A binder for this site must cover exposed nonpolar side chains, including proline, phenylalanine, leucine and methionine, while accommodating the lysines, arginine and asparagines among them. The target is a GST N-terminal domain-containing protein from Grimontia sp. AD028, and the starting design is a 66-residue minibinder that faces it with two helices. All structures and binding effects here are computed, not measured, and may be mistaken.

Target sequence: MNKIFKNAGLMPSKTIHTKKGRSMPELNAHNLYHKNYCPFCLKVRAALKMMNLDVALVDVGADREAYQELVTEGGRGMVPCLRIEHDDGTVEWMYESDDIIEYFEENFAK

Starting binder: QSLEKFVKDLKEMIAEVEEAMKKNRNDPEMFAELRMGRRFLRELLDEYEAKVAREKAKKGKKKKNQ

Folding the sequences together gives this model.
Amino acid sequence: MNKIFKNAGLMPSKTIHTKKGRSMPELNAHNLYHKNYCPFCLKVRAALKMMNLDVALVDVGADREAYQELVTEGGRGMVPCLRIEHDDGTVEWMYESDDIIEYFEENFAK
Amino acid sequence: QSLEKFVKDLKEMIAEVEEAMKKNRNDPEMFAELRMGRRFLRELLDEYEAKVAREKAKKGKKKKNQ
């Protein structure tokens, strides 16, 4: 009975987004995986400060489980790496400091 | 004002790096990486302190002209 009632509602109207129409994840859906002694990580952190963006940091040098997540889910144990959780529940792992800085400049600084 | 906030943030980041350098004095590779990061941040700090000083001089000139 409960399955029947739970399935009786209409499905929400599906909006098909093009690449240009994809919803931008909120800033709080972003996590910067970093080490506090990594110069490229400091470069990204300074850029975020300049853009006045408060992005959560995950210290993989101090958190072994976070490092293992970076390796297994991201595919490489390299930092800096930006973890982006999209609204559809998929997770994107973006490596390379200059790509990360450009991503924030294009999508959040203006 | 946002430049002044960035200067403050850079000073805080430099202090964090310098504390990490003290803690890792006996790890030459980590210490060298931290020193490199500190140099980068200090160069930024020098640049942005100069920008803040120029901005304050501009505001002082505007007040005098009014």

Each round edits the parent sequence, meaning the best design so far. Edited residues always belong to the binder.

## Round 1: position 5

Problem: If lysine 5 were changed to arginine, would the binder be predicted to lose grip on the target?

Solution: Yes, its predicted grip loosens. Lys5, in the first helix, hydrogen bonds to the target's loop residue Asn52, whereas arginine finds no steady partner. The positive charge survives, so the reach and shape of the side chain probably matter. The edit is dropped.

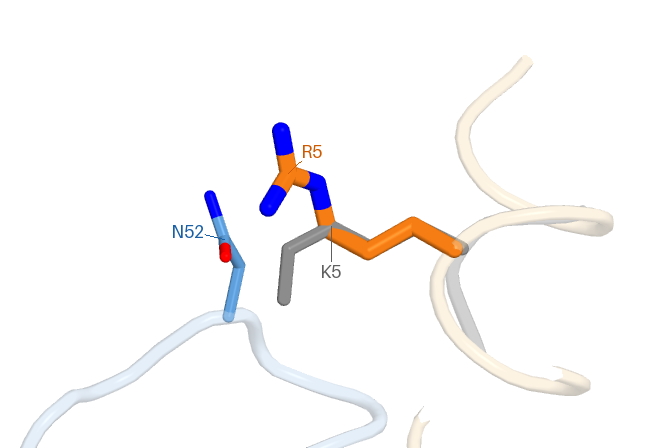
Lysine 5 to arginine beside target Asn52, with the old side chain gray, the new one orange and the target blue. Here and below, any dashes link polar atoms that lie close in one sampled model; some don't hold up in repeat predictions, and the text doesn't count them.

## Round 2: position 5

Problem: Is the target expected to be bound less tightly after lysine 5 to aspartate?

Solution: Yes, much less tightly in the prediction. The Asn52 hydrogen bond disappears, and binder Leu41 also leaves target Leu42. Aspartate is short and reverses the charge, and either difference may contribute. Lysine stays.

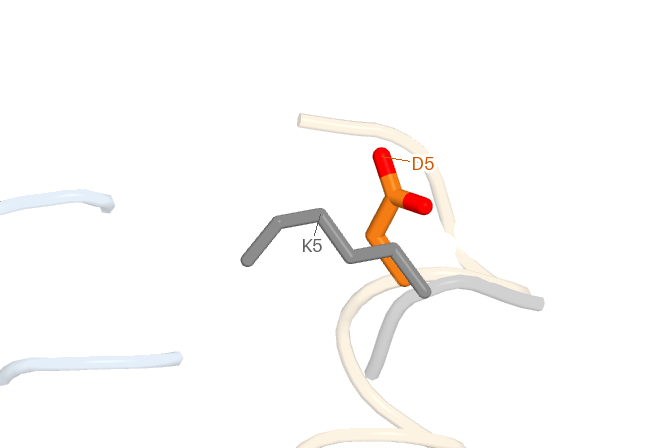
Lysine 5 to aspartate, with the old binder laid onto the new pose and no target residue near enough to draw.

## Round 3: positions 5 and 41

Problem: Is lysine 5 to glutamine, with leucine 41 to lysine, a predicted improvement over the parent sequence?

Solution: No, it is a large step backward, with no reliable modelled pose. In the parent, Lys5 bonds to target Asn52 and Leu41, in the second helix, lies against target Leu42. A charge beside that nonpolar residue could be costly, but the two effects cannot be separated. Neither edit is kept.

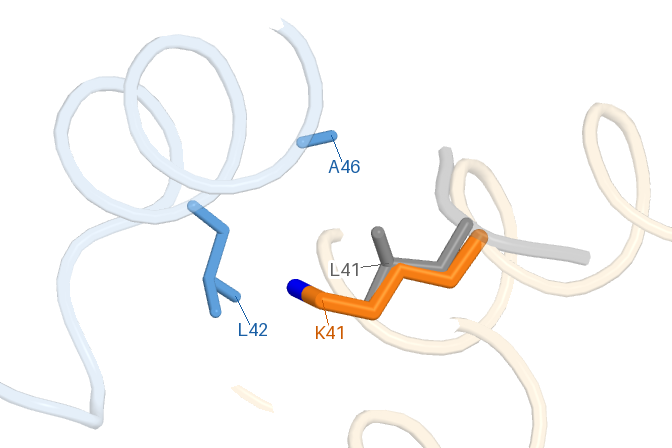
Leucine 41 to lysine near target Leu42 and Ala46, with the variant laid onto the parent's pose.

## Round 4: position 36

Problem: Would methionine 36 to tyrosine weaken the binder's computed grip?

Solution: No, the predicted grip stays about the same. Both side chains rest on target Pro39 from the second helix. A flexible chain and an aromatic ring seem to cover the proline comparably well. The parent keeps methionine.

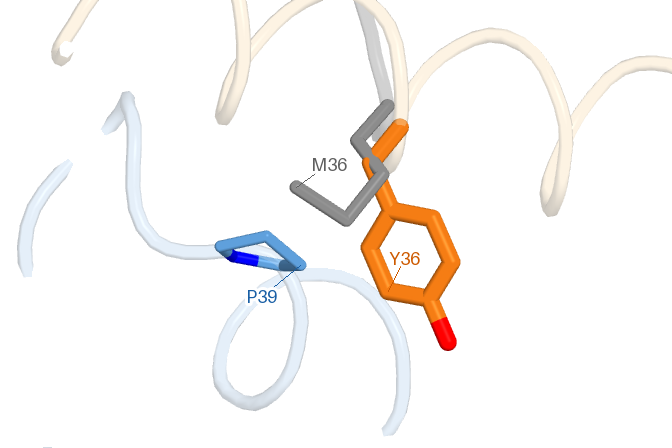
Methionine 36 to tyrosine beside target Pro39.

## Round 5: position 17

Problem: Will the target be bound less tightly in the model after valine 17 to tyrosine?

Solution: Yes, predicted binding is far weaker. Val17, in the first helix, sits against target Leu42, while the tyrosine variant has no dependable pose. A large ring may not fit a space suited to compact valine, which stays.

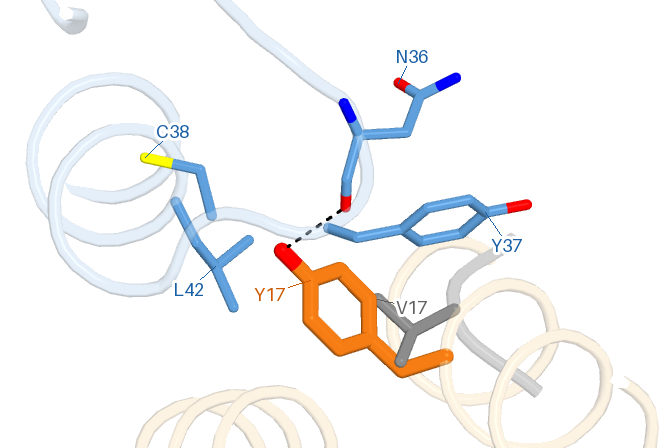
Valine 17 to tyrosine with target Asn36, Tyr37, Cys38 and Leu42.

## Round 6: position 30

Problem: Does methionine 30 to leucine improve on the parent sequence for predicted binding?

Solution: No, it is a major setback. Leucine still meets target Tyr37 from the second helix, as methionine does, and binder Met13 even gains a contact with target Lys49. The contacts do not explain the loss, though unbranched methionine may follow the ring better. The edit is discarded.

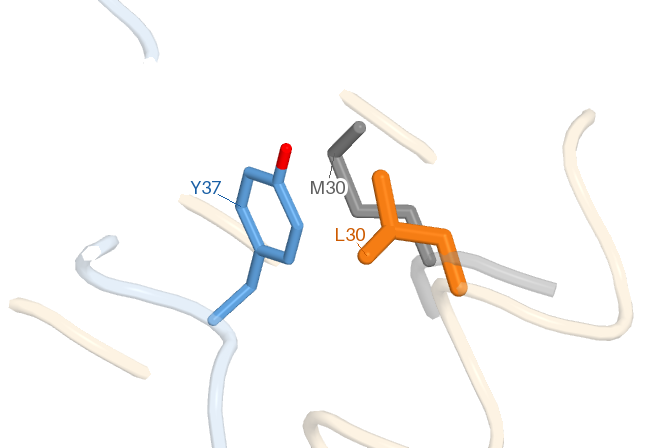
Methionine 30 to leucine beside target Tyr37.

## Round 7: position 28

Problem: If the proline 28 to phenylalanine variant were made, would it be expected to lose grip?

Solution: No, its predicted grip tightens. Neither residue, near the start of the second helix, steadily touches the target, and binder Met13 loses its contact with target Leu42. The interface offers no explanation, so the benefit may lie in how the binder's own helix sits. Phe28 joins the parent sequence.

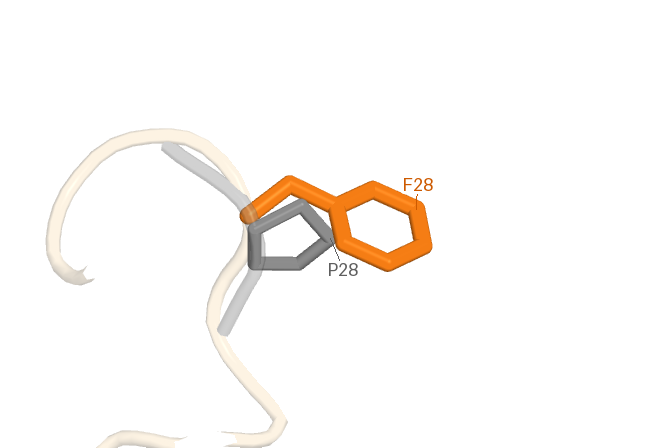
Proline 28 to phenylalanine, with no target residue near enough to draw.

## Round 8: positions 33 and 41

Problem: Is the target predicted to be held less tightly after glutamate 33 to leucine and leucine 41 to phenylalanine?

Solution: Yes, far less tightly, and the model settles on no trustworthy pose. In the parent's second helix, Glu33 lies against target Tyr37 and Pro39, while Leu41 grazes target Leu42 and Ala46. The added nonpolar bulk may fit poorly, but either edit could be responsible. Both are dropped.

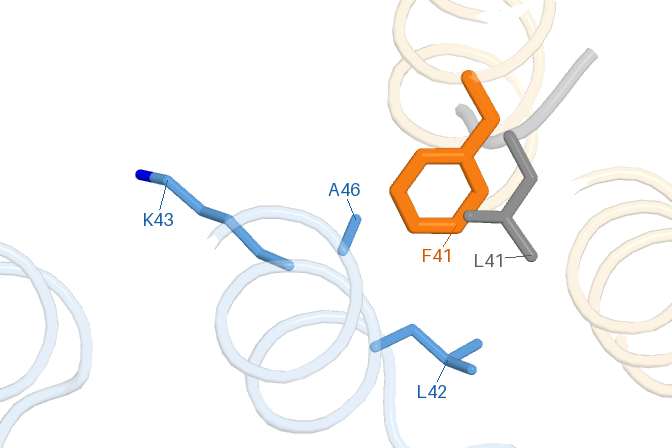
Leucine 41 to phenylalanine with target Leu42, Lys43 and Ala46.

## Round 9: positions 10 and 44

Problem: Is leucine 10 to tyrosine, with leucine 44 to methionine, a computed improvement over the parent sequence?

Solution: No, predicted binding falls sharply, leaving the pose uncertain. The parent's leucines, one on each helix, only brush target Ala46. Tyrosine might crowd this space, although the pair does not show which edit is at fault. The parent is unchanged.

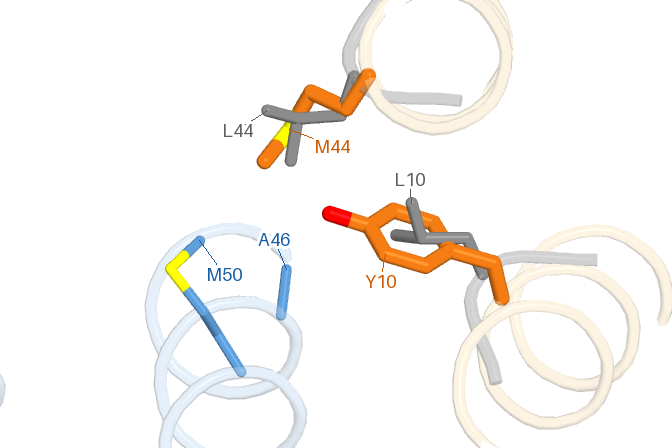
Leucine 10 to tyrosine and leucine 44 to methionine near target Ala46 and Met50, with the variant laid onto the parent's pose.

## Round 10: positions 6 and 44

Problem: Would phenylalanine 6 to histidine, with leucine 44 to methionine, loosen the modelled grip?

Solution: No, the predicted grip tightens. Phe6, in the first helix, lies against target Lys49 and Met50. Histidine gives up Lys49 but stays on Met50 and hydrogen bonds to its backbone, which phenylalanine's ring cannot do. Met44 settles onto target Ala46, which leucine only brushes.

The pose also shifts. Binder Leu10 reaches target Met50, binder Phe40 gains the target's Pro39 and Phe40, and the salt bridge from binder Glu16 to target Arg45 breaks. Closer packing and the hydrogen bond plausibly outweigh that loss. Both edits are carried forward and share the credit. Met44's presence here also casts suspicion on Tyr10 in round 9.

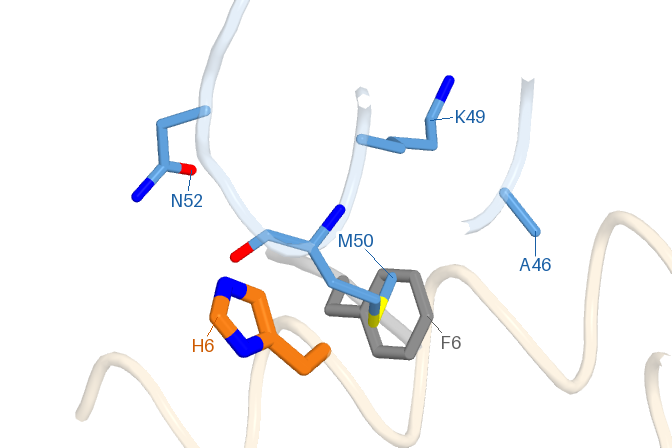
Phenylalanine 6 to histidine with target Ala46, Lys49, Met50 and Asn52.

## Round 11: position 13

Problem: Is the target expected to be bound less tightly after methionine 13 to leucine?

Solution: Yes, less tightly in the prediction. Both residues touch target Ala46 from the first helix, so the contacts leave the difference unexplained. Methionine's longer, more pliable chain may fit the target helix better, and it is retained.

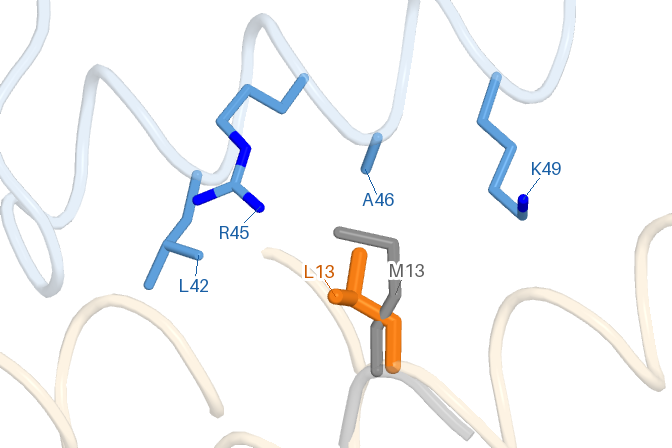
Methionine 13 to leucine with target Leu42, Arg45, Ala46 and Lys49.

## Round 12: positions 34 and 40

Problem: Is leucine 34 to alanine, with phenylalanine 40 to leucine, a predicted advance on the parent sequence?

Solution: No, it is a step backward. Ala34 still touches target Tyr37, but binder Leu40 keeps only target Pro39, losing the target's Phe40 and Lys43. Binder Glu12 gains a salt bridge to target Lys49, and binder Met13 packs there too. These apparently cannot offset the shrinking of two nonpolar side chains on the second helix. Neither edit is kept.

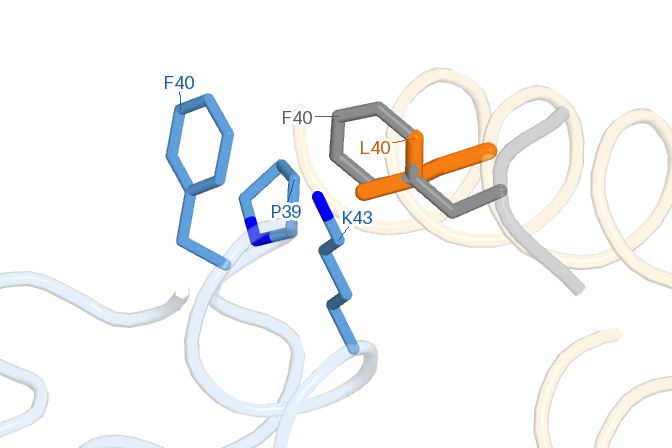
Binder phenylalanine 40 to leucine with the target's Pro39, Phe40 and Lys43.

## Round 13: positions 9 and 40

Problem: With aspartate 9 to arginine and phenylalanine 40 to valine, would the binder be predicted to lose grip?

Solution: Yes, its computed grip loosens greatly. Asp9, in the first helix, rests against target Lys49, whereas arginine only skims target Lys49, Met50 and Asn52. Binder Val40 keeps target Lys43 but loses the target's Pro39 and Phe40. Binder Met13, Leu41 and Met44 gain contacts with target Lys49, Leu42 and Lys43, respectively. Charge repulsion and the missing ring could each outweigh those gains. Both edits are dropped.

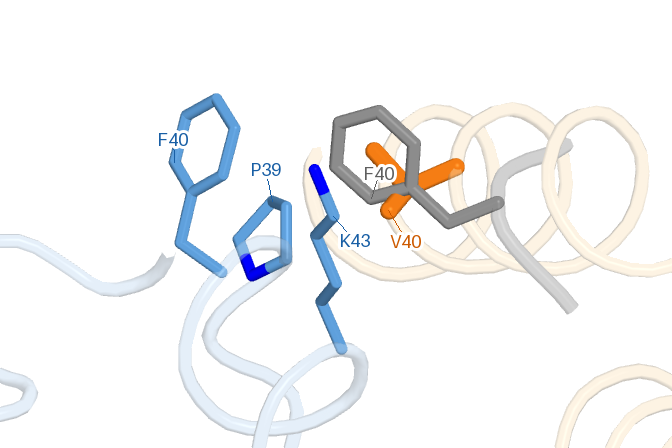
Binder phenylalanine 40 to valine with the target's Pro39, Phe40 and Lys43.

## Round 14: positions 34 and 44

Problem: Will modelled binding be less tight after leucine 34 to threonine and methionine 44 to glutamine?

Solution: Yes, it is predicted to be much weaker. Thr34 hardly reaches target Tyr37, which leucine covers. Gln44 leaves target Ala46 and merely grazes target Met50, although binder Met13 gains target Lys49. Polar groups probably suit these nonpolar surfaces poorly, but each edit's share is unknown. The parent stands.

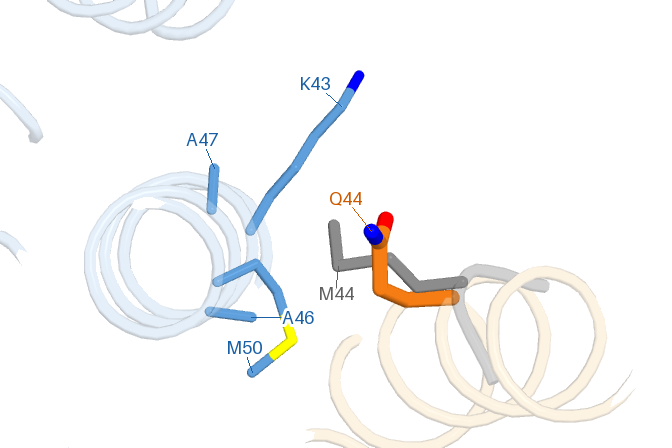
Methionine 44 to glutamine with target Lys43, Ala46, Ala47 and Met50.

## Round 15: position 20

Problem: Is alanine 20 to methionine a predicted improvement over the parent sequence?

Solution: Yes, the model favors it. Ala20, late in the first helix, touches target Tyr37, while methionine extends to neighboring Asn36. Binder Glu33 gains a contact with target Tyr37, and binder Met13 with target Lys49. The longer chain seems to broaden coverage of the target's loop. Met20 is carried forward.

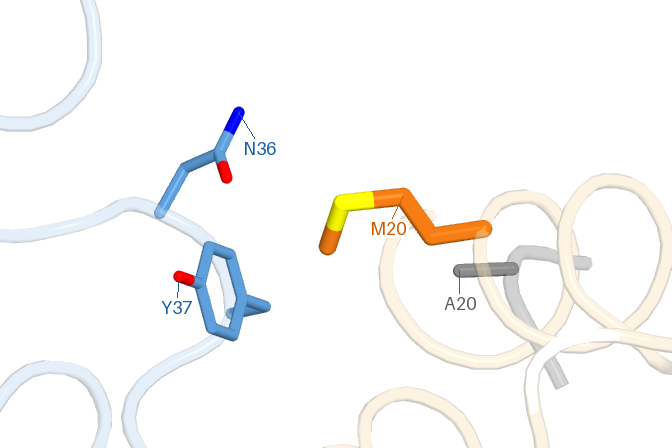
Alanine 20 to methionine with target Asn36 and Tyr37.

## Round 16: position 17

Problem: If the valine 17 to leucine variant were made, would its predicted grip weaken?

Solution: Yes, the computed grip loosens. Leucine touches target Leu42 just as valine does, so no lost contact accounts for this. Together with the tyrosine result, it suggests limited room here. Valine stays.

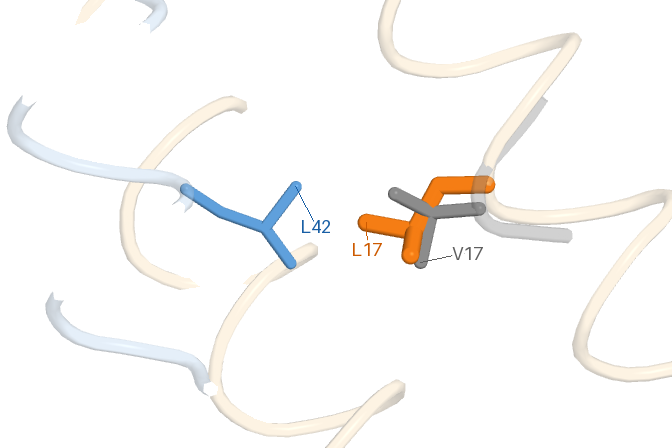
Valine 17 to leucine beside target Leu42.

## Round 17: positions 34 and 48

Problem: Is the target expected to be bound less tightly after leucine 34 to phenylalanine and tyrosine 48 to glutamine?

Solution: Yes, far less tightly in the prediction. Phe34 keeps target Tyr37 and adds target Asn36, while Gln48, further along the second helix, still touches target Met50. Binder Met44 gains target Ala47, but binder Asp9 leaves target Lys49. Glutamine may cover Met50 less well than a ring, or Phe34 may crowd the loop. Neither edit is kept.

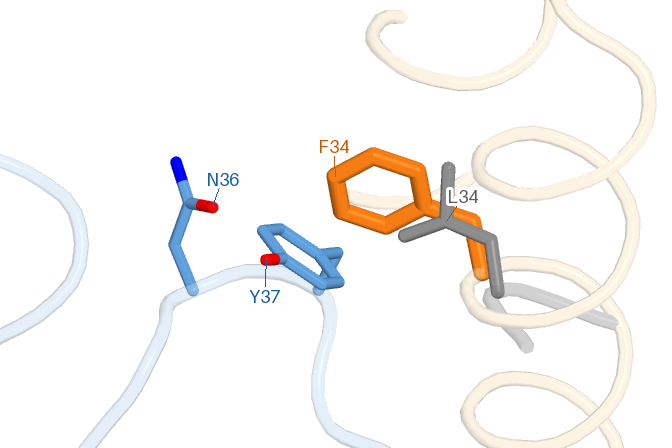
Leucine 34 to phenylalanine with target Asn36 and Tyr37.

## The resulting design

The best design comes from round 15. It carries phenylalanine 6 to histidine, alanine 20 to methionine, proline 28 to phenylalanine and leucine 44 to methionine. It is predicted to bind far better than the starting design, with a confidently modelled interface.

Final binder: QSLEKHVKDLKEMIAEVEEMMKKNRNDFEMFAELRMGRRFLREMLDEYEAKVAREKAKKGKKKKNQ

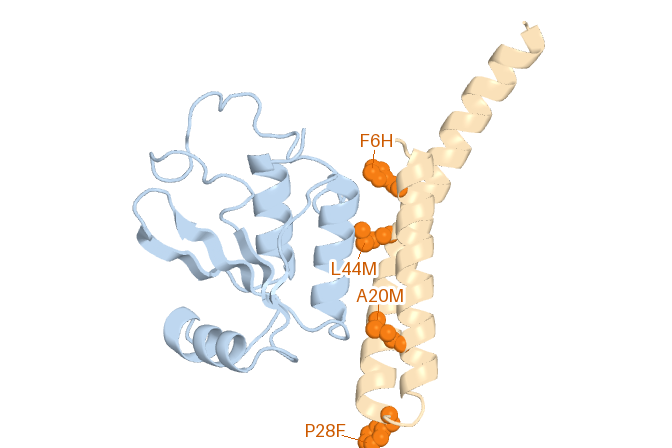
The whole final complex, with the target pale blue, the binder pale orange and side chains that differ from the start as orange spheres.

## What the target asks of a binder

Along the target's helix, the predictions favor closely fitted, mostly nonpolar side chains. Binder His6, Leu10 and Tyr48 surround target Met50, with histidine also bonding to its backbone. Flexible methionines at binder positions 13 and 44 cover target Ala46, and compact Val17 meets target Leu42. Binder Phe40 spans the target's Pro39, Phe40 and Lys43, while binder Asp9 sits beside target Lys49. Methionine and tyrosine serve about equally at binder position 36.

At the target's Asn36 and Tyr37, the predictions favor binder Met20, Met30, Glu33 and Leu34. They also prefer Phe28, for unclear reasons, and preferred Lys5 in the starting design, although it has no steady contact in the final one.

The single edits argue against enlarging binder position 17 or putting leucine at 13 or 30. Less certainly, because the edits come in pairs, the predictions discourage shrinking position 40, polar residues at 34, 41, 44 or 48, arginine at 9 and bulky rings at 10, 34 or 41.